Antibody Fv variants against methylglyoxal synthase

The binder covers a mostly helical patch of methylglyoxal synthase, where small alanine side chains lie among arginines, acidic residues and a few larger hydrophobic groups. All structures and outcomes here are computed predictions, not measurements, and real binding may differ.

Target sequence: MPPKPRIALIAHDHKKDDIVAFAARHRAFLSQCELLATGTTGGRLIDEVGLDVTRMLSGPWGGDLQIGAQLAEGRVSAVVFLRDPMTPQPHEPDINALVRACDVHNVPCATNVASAELLLAGLARENGAAQAG

Starting Fv: VH: QLQLQESGPGLVKPSETLTLTCTVSGGSVSISRVAWVWIRQPPGKGLEWIGHIFKAGITLYNPSLKSRVTVSVDTSKNQFSLKLNSVAATDTALYYCARDNLRDGRGALDIWGQGTLVTVSS VL: QSALTQPASVSGSPGQSITISCTGTSSDVLSGNVVSWYQQHPGKAPELMIYKVSNRPSGVSDRFSGSKSGNTASLTISGLQAEDEADYYCSSYEGLNQLVFGGGTKLTVL

Binder residues carry H: for the heavy chain or L: for the light chain, and target residues have no prefix. Numbering is sequential along each chain. Each variant is made from, and compared with, the working design, meaning the best one so far.

The variant H:F54L/H:L102S/L:N97Y alters three interface residues. H:F54 rests on A24, H:L102 lies against R27 and V49, and L:N97 hydrogen bonds to the backbone of A24, R25 and A28. With these mutations, predicted affinity falls sharply. No reliable bound structure emerges, so the loss cannot be traced to any one of them, and the starting Fv remains the working design.

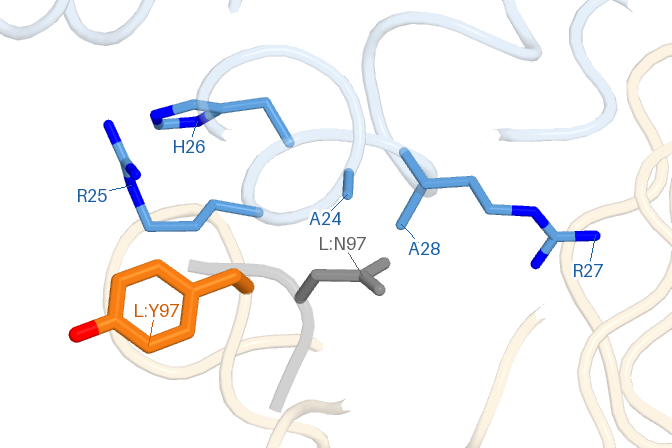
L:N97Y is shown near target residues A24 to A28, with the old side chain gray, the new one orange and the target's residues blue. Dashes in these pictures mark polar contacts in a single prediction; the text goes by what most predictions agree on, which may be fewer bonds.

L:G32Y replaces a CDR-L1 glycine that only grazes Q32. This variant is expected to gain affinity, and it becomes the working design. The tyrosine lies against A28, F29 and Q32, while L:N97 loses its hydrogen bond to A24. The ring probably helps by covering helix surface that glycine cannot reach.

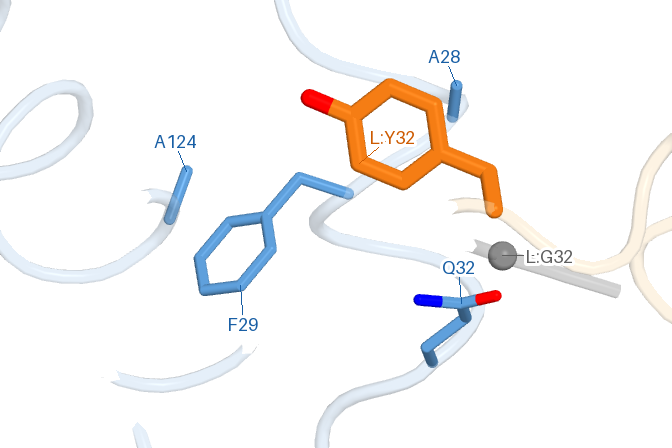
L:G32Y is shown with target residues A28, F29, Q32 and A124.

L:E94T changes a CDR-L3 glutamate that has no lasting contact with the target. Modeling suggests that the binder retains about the same affinity, and the mutation is set aside. The threonine brushes A28, L:N97 trades its hydrogen bond to A28 for one to A24, and L:Y93 and L:L96 lose their packing on A28 and H26, respectively. These shifts seem to have little net effect.

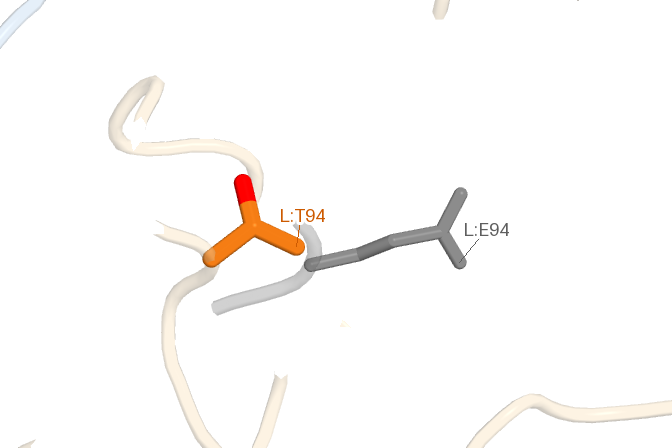
L:E94T is shown, with no target residue near enough to draw.

L:N97E puts an acid in CDR-L3, where the asparagine leans on R25 and hydrogen bonds to the backbone of A28. Through this change, computed affinity drops steeply, and the variant is discarded. There is no dependable model of the complex. Despite the nearby arginines, a carboxylate may be costly to bury so close to the helix backbone.

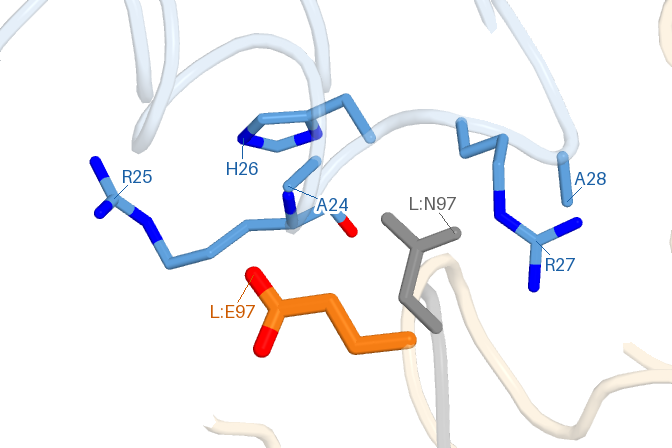
L:N97E is shown beside target residues A24 to A28.

H:I58D replaces a CDR-H2 isoleucine that sits on V20 and A21. The variant is predicted to lose much of its affinity and is not kept. The binder can no longer be placed with confidence, plausibly because these nonpolar side chains offer aspartate nothing in return for the water it must shed.

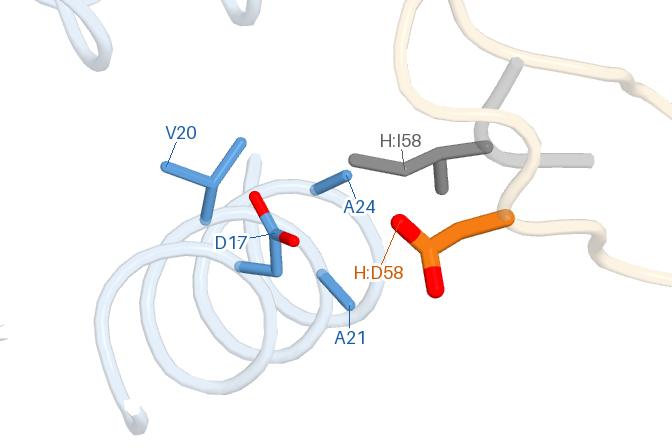
H:I58D is shown with target residues D17, V20, A21 and A24.

H:A56G removes the methyl group from a CDR-H2 alanine in faint contact with R44 and E48. Modeling indicates a gain in affinity, and the mutation joins the working design. The glycine only skims E48, H:I58 comes off V20, and L:N97 loses its hydrogen bond to A28. The contacts do not explain the gain, though glycine may let the loop adopt a more comfortable conformation.

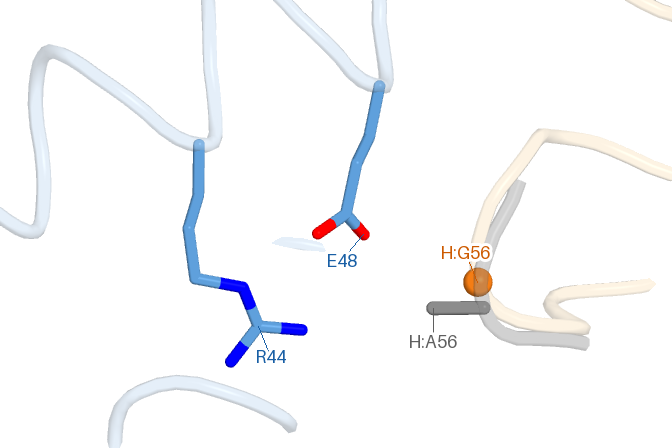
H:A56G is shown with target residues R44 and E48.

H:R106Q neutralizes a CDR-H3 arginine that just reaches R27. With the binder so modified, predicted affinity holds steady, and the working design is unchanged. The glutamine makes no persistent contact, which suggests that this side chain contributes little.

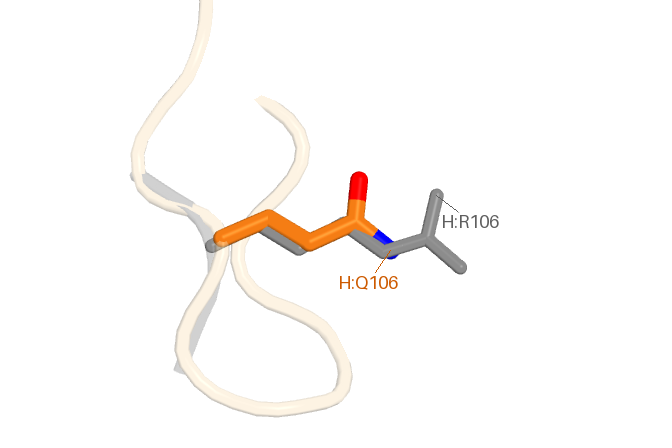
H:R106Q is shown, with no target residue within drawing range.

H:I58T/L:E94T/L:N97F spans both chains. Beforehand, H:I58 rests on A21, L:E94 has no stable contact, and L:N97 lies against R25 and shares a backbone hydrogen bond with it. The variant is expected to gain affinity, and all three mutations are carried forward. H:T58 still covers A21, L:T94 grazes A28, and L:F97 keeps both interactions with R25 while extending onto R27. Elsewhere, the backbone of H:R106 gains a hydrogen bond to R27, L:N33 loses one to Q32, and L:L96 leaves R25. An aromatic ring lying along arginine side chains is a plausible source of the gain, but no variant isolates it.

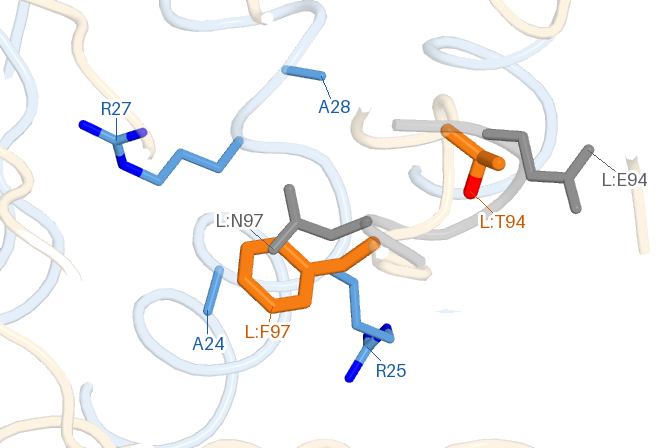
L:N97F and L:E94T are shown with target residues A24, R25, R27 and A28.

H:R106H changes the CDR-H3 arginine whose backbone now hydrogen bonds to R27. Modeling suggests that affinity stays about level, and the arginine is retained. The histidine has only marginal contact with R27, while the backbone of L:Y32 picks up a hydrogen bond to Q32. Again, the identity of this side chain appears to matter little.

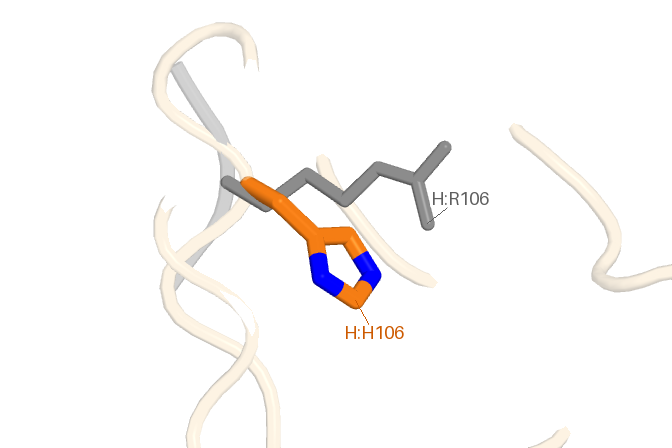
H:R106H is shown, with no target residue close enough to appear.

H:L60V/H:G107A/L:N33R alters a CDR-H2 leucine seated on A24 and R25, a CDR-H3 glycine that brushes R27, and a CDR-L1 asparagine at the edge of Q32. Under these mutations, computed affinity falls a long way, and none is kept. No trustworthy complex is obtained. Lost packing from the shorter valine or crowding by either larger residue could be responsible, but the effects cannot be separated.

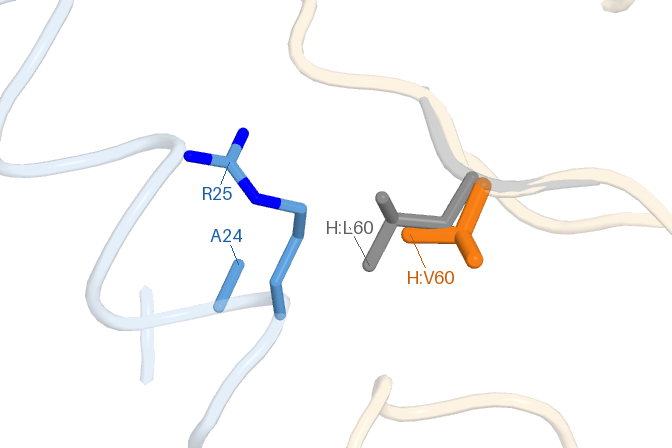
H:L60V is shown with target residues A24 and R25, with the variant laid onto the earlier design's pose.

H:F54I exchanges the CDR-H2 ring that covers A24 for a branched aliphatic side chain. The variant is predicted to lose a great deal of affinity, so phenylalanine stays. The bound arrangement is uncertain, but hydrophobicity alone seems insufficient here. A flat ring may fit over the small alanine in a way that isoleucine cannot.

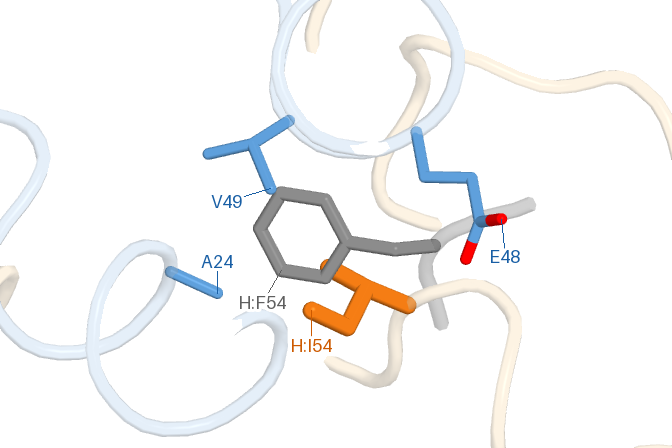
H:F54I is shown with target residues A24, E48 and V49.

H:L60D places a charge where leucine lies against A24 and R25. Modeling points to a large loss of affinity, and the leucine is retained. No convincing pose is found. Aspartate could in principle pair with R25, but the site more likely needs nonpolar cover for the alanine and the arginine's hydrocarbon stem.

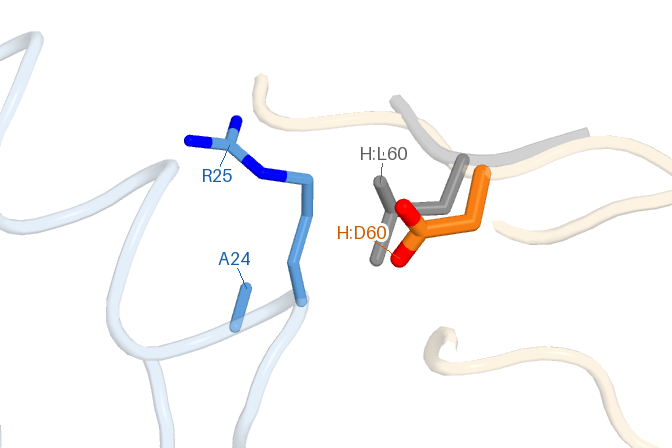
H:L60D is shown with target residues A24 and R25, superimposed on the earlier design's pose.

H:G107R adds a long, basic side chain to the CDR-H3 glycine that lightly touches R27. With this mutation, predicted affinity declines steeply, and the working design stands. The model gives no reliable placement for the binder. Crowding, repulsion from R27 or a loop shape that requires glycine could each account for the loss.

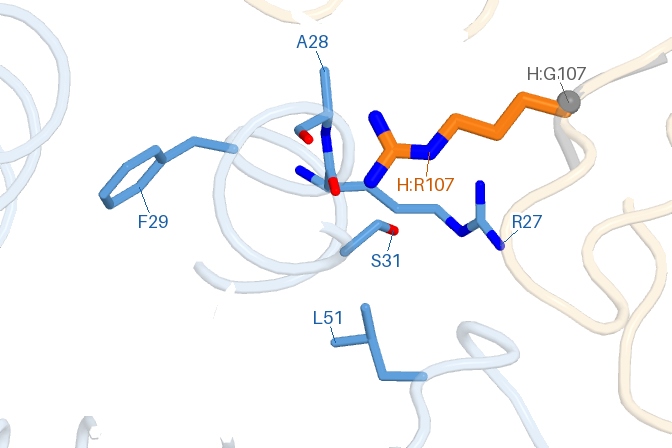
H:G107R is shown on the earlier design's pose, with target residues R27, A28, F29, S31 and L51.

H:K55H/H:L102T/L:F97D changes three loops. H:K55 in CDR-H2 lies against D47 and E48 and forms a salt bridge with D47. H:L102 in CDR-H3 covers R27 and V49, with a hydrogen bond from its backbone to R27, and L:F97 spans R25 and R27. The variant is expected to bind far more weakly and is not adopted. H:H55 touches E48 but lacks the salt bridge, and H:T102 trades the leucine's contacts for a hydrogen bond to the backbone of V49. L:D97 keeps the phenylalanine's contacts, adds A24 and forms a salt bridge with R27, as H:D100 now also does. H:F54 reaches R27, but H:S32 keeps only packing in place of a hydrogen bond to D47, H:R33 leaves G50 and H:L60 leaves A24. The new ion pairs apparently do not repay what is lost, though no single mutation can be blamed.

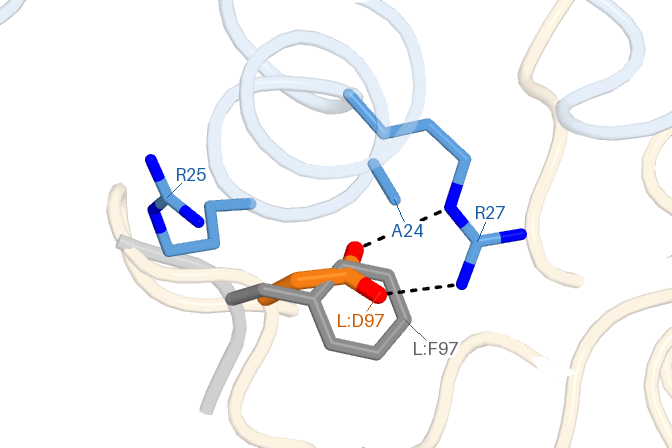
L:F97D is shown with target residues A24, R25 and R27.

The best design overall is H:A56G/H:I58T/L:G32Y/L:E94T/L:N97F. It is predicted to bind far better than the starting Fv, and its interface is modeled with confidence.

Final Fv: VH: QLQLQESGPGLVKPSETLTLTCTVSGGSVSISRVAWVWIRQPPGKGLEWIGHIFKGGTTLYNPSLKSRVTVSVDTSKNQFSLKLNSVAATDTALYYCARDNLRDGRGALDIWGQGTLVTVSS VL: QSALTQPASVSGSPGQSITISCTGTSSDVLSYNVVSWYQQHPGKAPELMIYKVSNRPSGVSDRFSGSKSGNTASLTISGLQAEDEADYYCSSYTGLFQLVFGGGTKLTVL

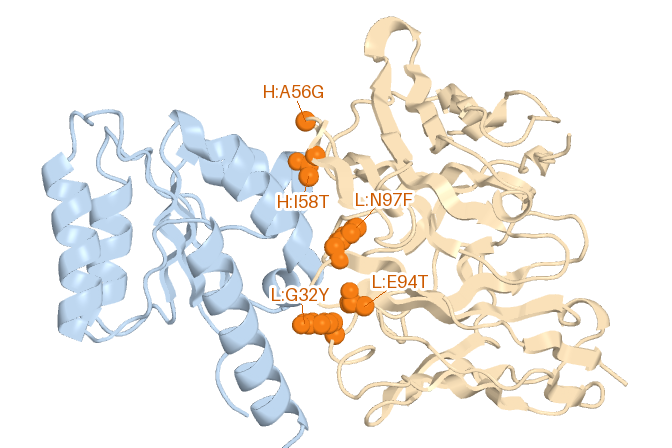
The whole final complex is shown with the target pale blue, the binder pale orange and the side chains that differ from the start as orange spheres.

The predictions favor a binder that covers the target helix from A21 to F29 with uncharged, largely hydrophobic side chains. That means phenylalanine at H:54 over A24, leucine at H:60 over A24 and R25, and tyrosine at L:32 over A28 and F29. Phenylalanine at L:97, against R25 and R27, and threonine at H:58, against A21, are supported as part of a combination. Around D47, the best design keeps hydrogen bonds from H:S32 and the H:R33 backbone, a salt bridge from H:K55, and H:L102 between R27 and V49, although none of these is tested alone. Glycine is favored over alanine at H:56, while H:106 and L:94 tolerate the substitutions tried.

The predictions argue against acidic residues at H:58, H:60 and L:97, even where a target arginine is close by. They also disfavor trading the ring at H:54 for isoleucine, or the glycine at H:107 for a bulky basic side chain.